Q: The target is a DUF3347 domain-containing protein from Verrucomicrobiota: MRRHYPLLAILWIATTWASATMAAPLPAPLASVMPPYLAVGRALADDSLKGVSQEATTMKGLVEREQSGFFPKELSPEIDRLAKATDLDSARLAYKEISDRLIALFRAHQVQTGHYFVCTCPMAQASWIQTDKEIKNPFYGSAMLLCGDVTETF

The starting minibinder has 92 residues: MKIFYHFVNIDEKLAEKVKELVEKIIENPGETITLEFDGEKMKADYSEERQFNGQIIPFVIARIGKRKIKLALLKEGDEWLVHAELEKVKEQ

This is the structural model for those sequences.
């Protein structure tokens, strides 16, 4: 008689398992592109293209070698535009598109590490990801470096 | 007219004066605006434009003594977004 009621405890444990799926670590494909992505953001915040083409080429290679279909098809050509950009305006527009894709991936995978901050600048009508809460706007650089707020934490 | 502000390094007293200034800028585009703040002249002039993501954003510089406030103004329909930042003064 006592042994037939542990099934209620098992169902409660199963419910606990469902709750644990709400917080996920950073998927390996996403983790691999974050260092070059963040490096580009820092360069653009400094009003600089230095290293941007190299970092974008690194991101493109990582995205194109991913065989699982993890990345949306649109991401590779967006990164390619960043890699080929010859002025800040073109680089910043491509970076916005890439940022939108990565933010969507963080959300879709319910990433919760506490280390990634979505920043939004209403003036730019754009968002990006940083690992520091101190806003360094990559779209306006020195013109409005502090334009933005943390709107989401992954 | 609704105006949404993002204030950076601006205390509450100065922010209220900046709101008055912004309303005058919007009502008098292209004009130099002069107000008073704490007995000092506050003078605002159009500075430059920046472009990103299909937006052209005018910047206005307001000066109060050695202090410089950078204002960016974006009209969205019937509303305004304003970024107001007190720049740190570099001394000597």
């Amino acid at each position: 008689m006592r042994r037939h009621y542990p099934l209620l405890a098992i169902l409660w444990i199963a419910t606990t398992w469902a709750s644990a799926t709400m917080a996920a670590p950073l998927p390996a494909p996403l983790a691999s592109v974050m260092p070059p992505y963040l490096a580009v953001g820092r360069a653009l915040a400094d009003d600089s293209l230095k290293g941007v083409s190299q970092e974008a080429t690194t991101m493109k290679g990582l995205v194109e070698r991913e065989q699982s279909g993890f990345f949306p098809k649109e991401l590779s050509p967006e990164i390619d535009r960043l890699a080929k950009a010859t002025d800040l305006d073109s680089a910043r527009l491509a970076y916005k598109e890439i940022s939108d894709r990565l933010i969507a991936l963080f959300r879709a995978h319910q990433v919760q590490t506490g280390h990634y901050f979505v920043c939004t600048c209403p003036m730019a009508q754009a968002s990006w990801i940083q690992t520091d809460k101190e806003i360094k706007n990559p779209f306006y650089g020195s013109a409005m470096l502090l334009c933005g707020d943390v709107t989401e934490t992954f | 007219m609704k105006i949404f502000y993002h204030f950076v390094n601006i205390d509450e007293k100065l922010a209220e004066k900046v709101k008055e200034l912004v309303e005058k800028i919007i009502e008098n585009p292209g004009e130099t605006i002069t107000l008073e703040f704490d007995g000092e002249k506050m003078k605002a002039d159009y500075s430059e434009e920046r472009q990103f993501n299909g937006q052209i954003i005018p910047f206005v510089i307001a000066r109060i003594g050695k202090r410089k406030i950078k204002l960016a103004l974006l009209k969205e329909g019937d509303e305004w977004l304003v970024h107001a930042e007190l720049e740190k003064v570099k001394e000597q």

Where do they meet?

A: The binder's strands cover target residues Met123, Tyr140, Met144 and Leu146, and reach a helix bearing Arg92, Leu93 and Lys96. All structures and binding outcomes here are computed, not measured.

Q: Binder Gln51 grazes target Asp89, and Ala72, on strand 5, rests against target Met144. Does Q51K+A72G improve binding, or is it a liability?

A: It improves predicted binding and becomes the parent. Lys51 still grazes Asp89, Gly72 only brushes the methionines, and binder Phe52 gains target Ala126. Removing a methyl may let the sheet settle, though neither mutation is isolated.

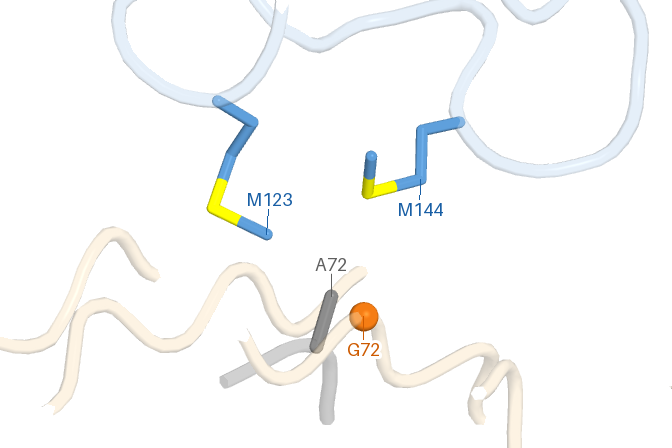
A72G by target Met123 and Met144, with the old side chain gray, the new orange and the target blue. These views use one predicted model apiece and draw its polar contacts as dashes; the text follows the consensus of the predictions, so the two can differ.

Q: Binder Phe52, on strand 3, nestles between the target helix, Phe139 and Tyr140; Glu85, on strand 6, hydrogen-bonds to target Leu146's backbone. Does F52Y+E85D reduce affinity?

A: Yes, predicted affinity falls sharply, with no reliable pose. The hydroxyl may suit the pocket poorly, or aspartate may fall short of the backbone.

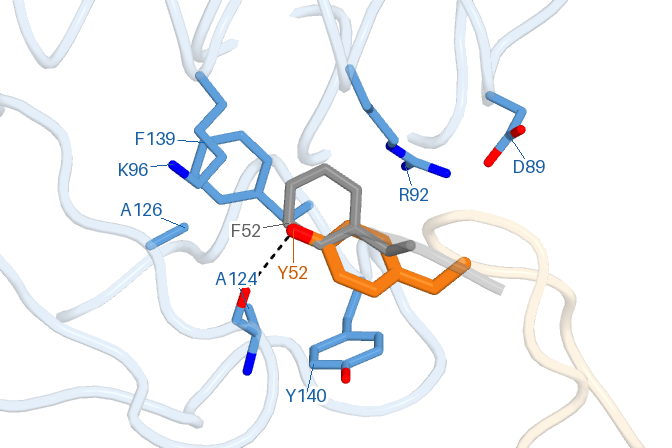
F52Y among target Arg92, Phe139 and Tyr140.

Q: His83, on binder strand 6, touches target Met144 and Cys147. Does H83W outperform the parent?

A: No, it's predicted to underperform badly. Tryptophan adds target Met123, Leu146 and Gly148, but binder Asn53 loses its hydrogen bonds. The larger ring may lever the interface out of alignment.

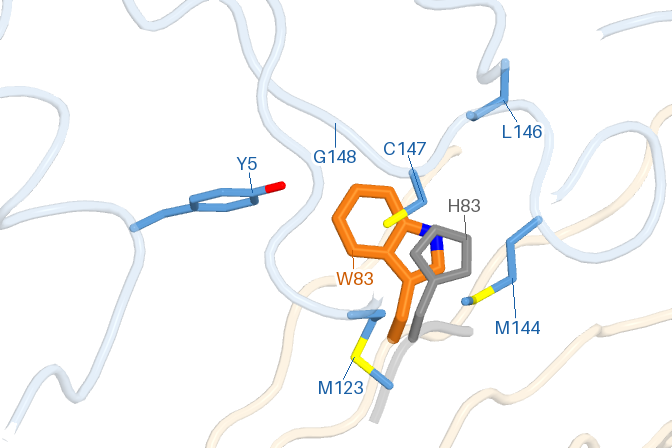
H83W beside target Met123, Met144 and Cys147.

Q: Binder Phe59 covers target Tyr140, Ala143 and Met144, Leu73 skims Met123, and Glu76 hydrogen-bonds to Gln125. Does F59R+L73K+E76L+H83Y help or hurt?

A: It's a major predicted liability. Tyr83 adds target Leu146, but Arg59 and Leu76 hardly make contact, and binder Asn53's bonds vanish again. Lost packing and crowding could both contribute.

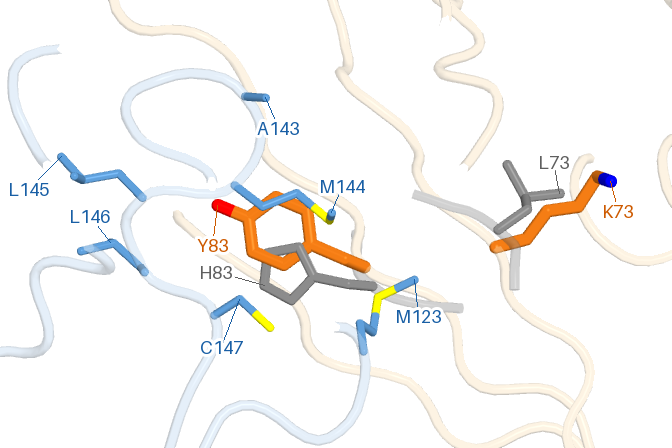
H83Y and L73K near target Met123, Met144 and Leu146.

Q: Does H83L+E85M, replacing polar residues beside target Met144, weaken binding?

A: Yes, modelled affinity drops steeply, and no dependable arrangement emerges. Though the patch is greasy, its backbone may need polar partners.

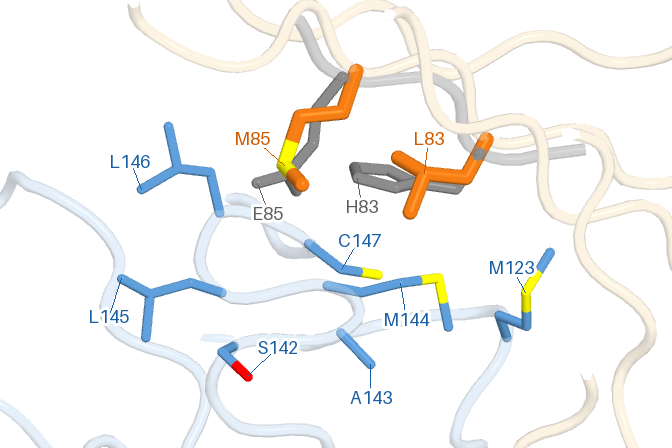
E85M and H83L by target Met144, Leu146 and Cys147.

Q: In the binder's loops, Asn9 brushes target Leu146, and Asn53 bonds to the backbone of target Ala124 and Gln125. Does N9F+F52M+N53Q+H83V beat the parent?

A: No, it's predicted to do far worse. Its placement is uncertain, so contacts can't identify a culprit.

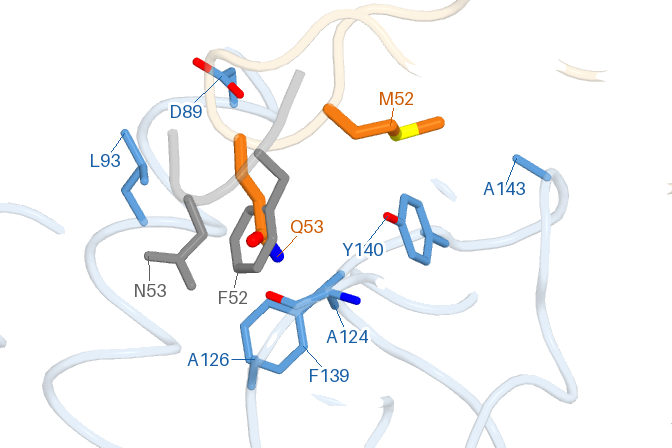
F52M and N53Q near target Leu93, Ala124 and Tyr140.

Q: Binder Lys24, in the helix, and Ile56 and Ile64, on strand 4, lack steady contacts, while Phe59 lies against the target's Tyr140 loop. Is K24E+I56K+F59L+I64V a gain or a liability?

A: A predicted gain, and this mutant is the new parent. Leu59 keeps only target Ala143, and binder Asn53 loses its bond to Gln125, so contacts don't explain the improvement.

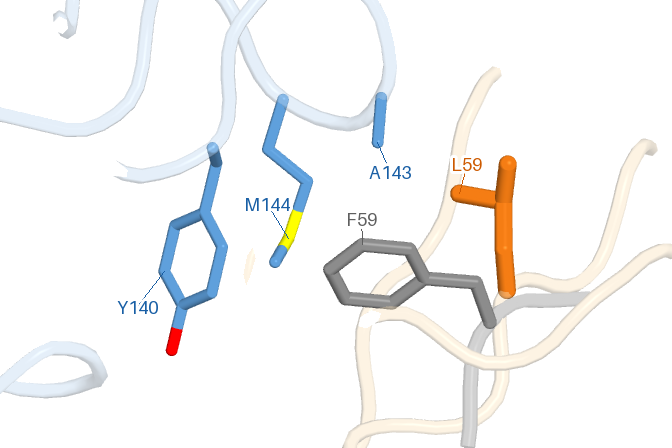
F59L beside target Tyr140, Ala143 and Met144.

Q: Val8, on binder strand 1, leans on target Leu146. Does V8A reduce affinity?

A: No, predicted affinity rises, and the mutation carries forward. Ala8 still meets Leu146; binder Arg50 gains a hydrogen bond to target Tyr140's backbone, while binder His6 stops packing against Asp149. A smaller side chain may allow better seating.

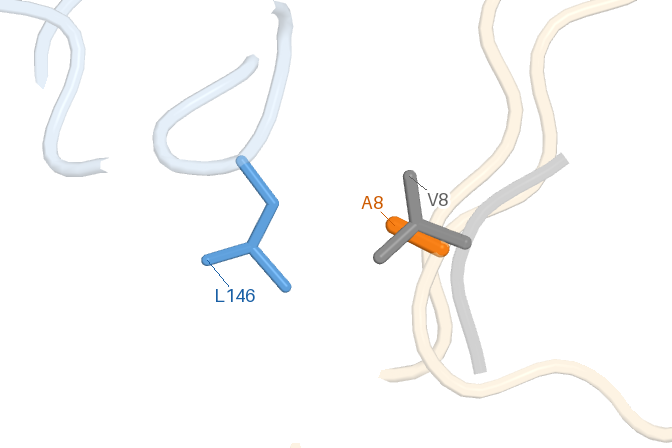
V8A next to target Leu146.

Q: Lys41, on binder strand 3, has no lasting target contact. Does K41E outperform the parent?

A: No, predicted performance is on par, so the parent stays. Glutamate makes no steady contact either, probably leaving the charge reversal unfelt.

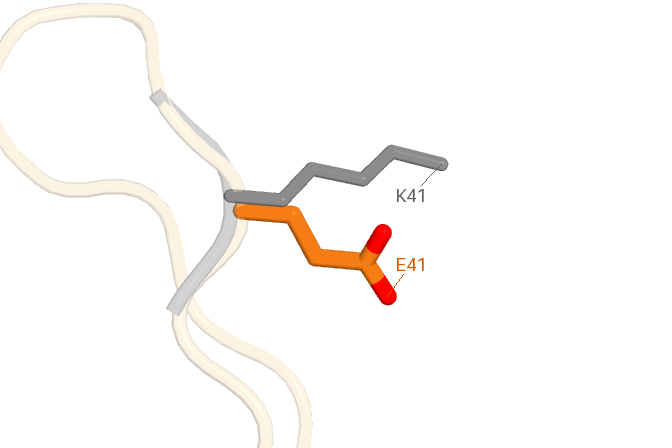
K41E, with no target residue close enough to draw.

Q: Binder Lys51 grazes target Asp89, Leu81 touches Met123, and Glu85 now bonds to the backbone of both Leu145 and Leu146. Does K51D+F52W+L81I+E85Q help or hurt?

A: It greatly hurts predicted binding. Trp52 stays in the pocket, bonding to target Ala124 but losing Ala126, and Gln85 loses the Leu145 bond. Those shifts, or placing Asp51 near another acid, may be responsible.

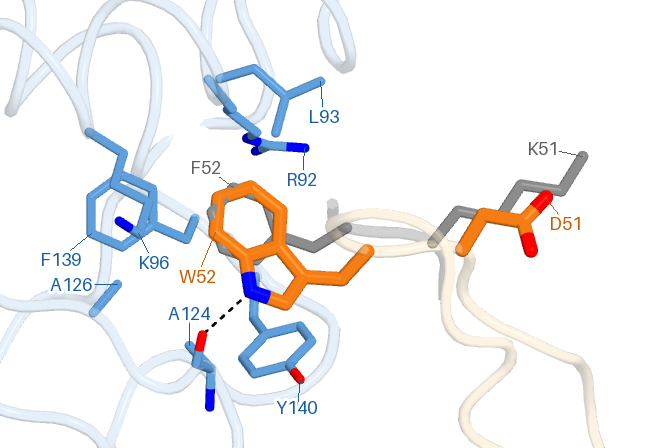
F52W and K51D near target Arg92, Lys96 and Tyr140.

Q: Binder Arg50 forms a salt bridge with target Asp47, and Leu74 contacts target Met123. Does R50N+F52A+G72V+L74D lower affinity?

A: Yes, drastically in the prediction, leaving no trustworthy pose. Stripping away both a charge pair and hydrophobic packing is a plausible cause.

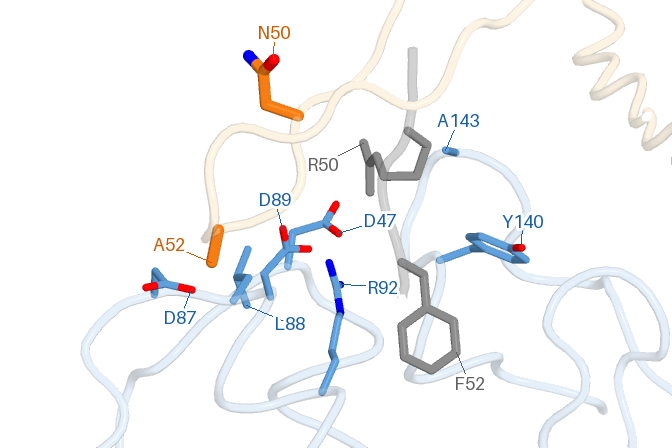
F52A and R50N, overlaid on the parent's pose, near target Asp47, Arg92 and Tyr140.

Q: Ile57, on binder strand 4, touches target Met123, Tyr140 and Met144. Is I57Y better than the parent?

A: No, it's predicted to be about equal and isn't kept. Tyr57 has no stable contact, but binder Arg50 gains target Met144 and binder Asn53 bonds to target Asp89, perhaps compensating.

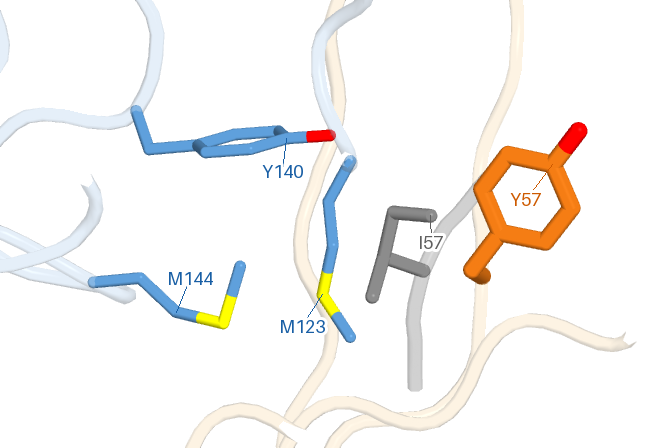
I57Y by target Met123, Tyr140 and Met144.

Q: Binder His83 now touches target Met123, Met144, Leu146 and Cys147. Is H83W an asset or a liability in this parent?

A: A severe predicted liability. Tryptophan adds target Gly148, while binder Arg50 loses its bond to Tyr140's backbone. Again, bulk here seems to disturb distant contacts.

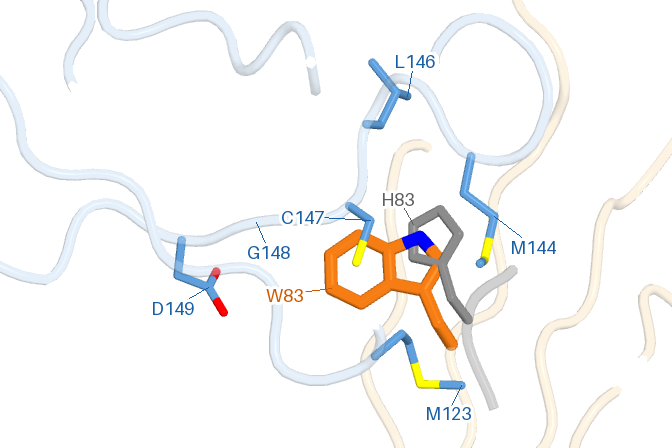
H83W near target Met123, Cys147 and Gly148.

Q: Binder Gly72 skims the target methionines, and Glu85 holds the Leu146 loop. Does G72W+E85Y cost affinity?

A: Yes, expected affinity plunges, and the mutant finds no convincing position. The rings may crowd the loop and disrupt its hydrogen bonds.

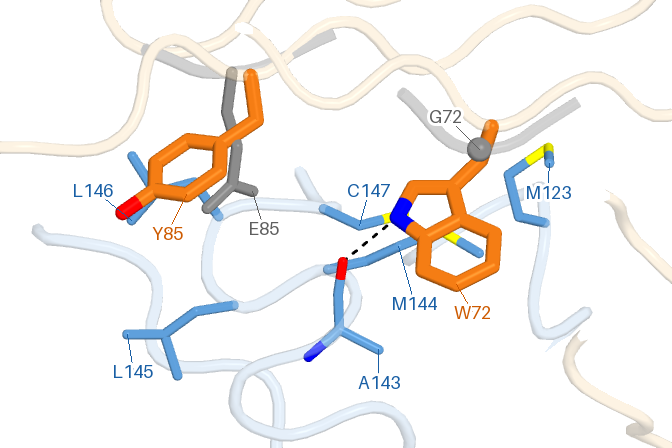
E85Y and G72W by target Met123, Met144 and Leu146.

Q: Binder Phe52 fills its pocket, and Lys70, on strand 5, bonds to target Ser142's backbone. Does F52Y+K70R outperform the parent?

A: No, it's predicted to underperform. Tyr52 loses target Leu93, Lys96 and Ala126, and Arg70 loses the hydrogen bond. Either loss could explain it.

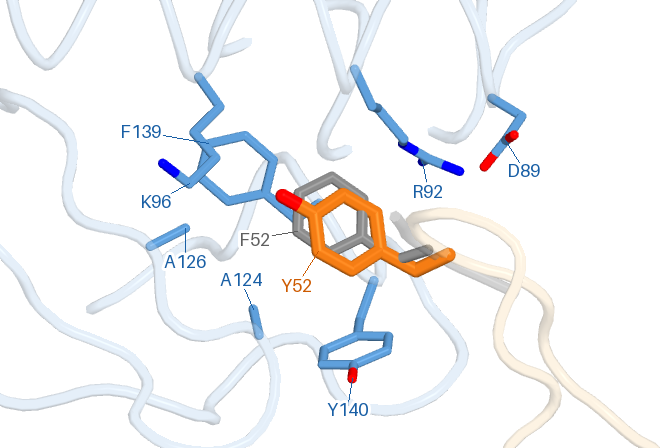
F52Y among target Arg92, Lys96 and Phe139.

Q: Binder His6 hydrogen-bonds to target Asp149, while Arg50 and Lys70 hold target Asp47 and Ser142. Does H6Y+R50F+K70A+G72A improve binding or impair it?

A: It strongly impairs predicted binding. Phe50 retains packing against target Tyr140 and Ala143, and Ala72 reaches Met144, but that apparently can't replace the lost polar links.

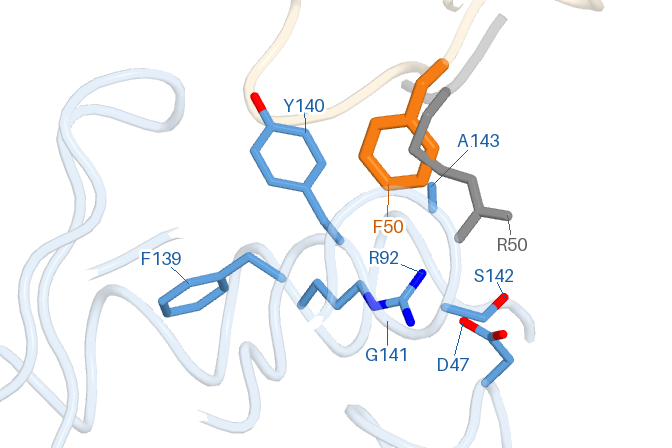
R50F near target Asp47, Tyr140 and Ala143.

Q: Binder Ala8 and Glu85 share target Leu146, His6 meets Asp149, and Phe52 contacts Phe139. Does H6E+A8Q+F52D+E85L reduce affinity?

A: Yes, computed affinity is far lower, with no credible pose. A carboxylate in the hydrophobic pocket is one likely cost.

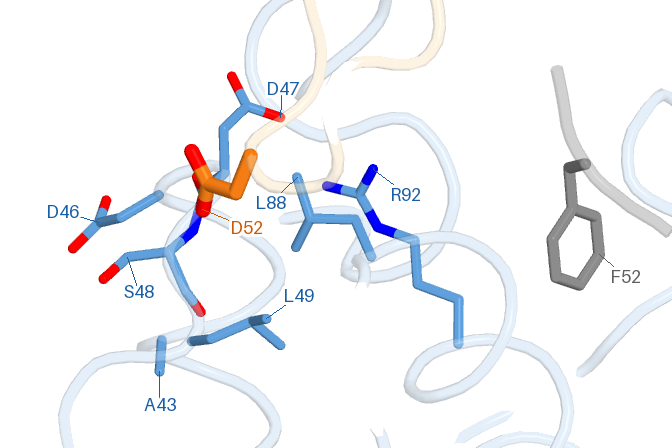
F52D, overlaid on the parent's pose, near target Asp47, Leu88 and Arg92.

Q: Binder Gly72 and His83 both face target Met123 and Met144. Does G72V+H83M surpass the parent?

A: No, it's predicted to fall far behind, and its placement is unresolved. Valine may crowd the methionines, or flexible Met83 may replace the ring poorly.

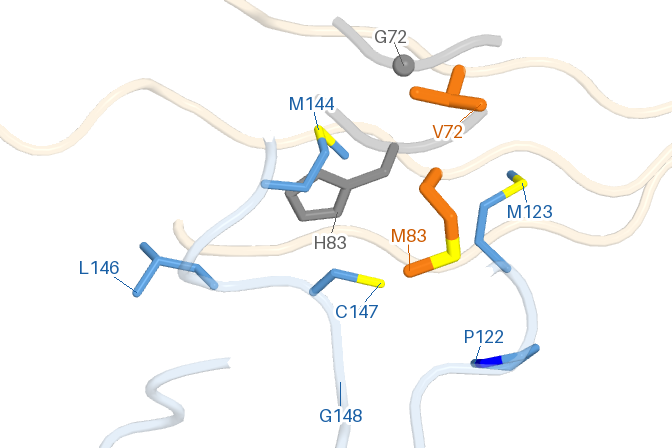
H83M and G72V beside target Met123, Met144 and Cys147.

Q: Which design comes out best?

A: The one carrying V8A+K24E+Q51K+I56K+F59L+I64V+A72G. It's predicted to bind far better than the start, with a confidently modelled interface: MKIFYHFANIDEKLAEKVKELVEEIIENPGETITLEFDGEKMKADYSEERKFNGQKIPLVIARVGKRKIKLGLLKEGDEWLVHAELEKVKEQ

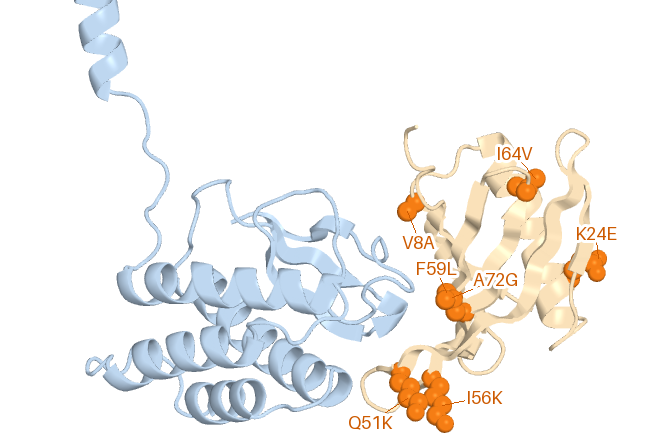
The final complex, with the target pale blue, the binder pale orange and changed side chains as orange spheres.

Q: What does this target want from a binder?

A: The predictions favor phenylalanine at binder position 52, between the target helix and aromatic residues, and aliphatic side chains at 74 and 81 against target Met123. Position 57 also tolerates tyrosine. Around that core they favor histidine at 83 and polar anchors: Arg50 to target Asp47, His6 to target Asp149, and Lys70 and Glu85 to the target's loop backbone.

Smaller residues seem preferred at 8, 59 and 72, although only alanine at 8 shows a benefit on its own. The clearest thing to avoid is tryptophan at 83, which touches more yet is predicted to bind much worse. Replacing Phe52, enlarging Gly72 or removing the polar anchors also looks unfavorable, though that evidence comes from combined mutations.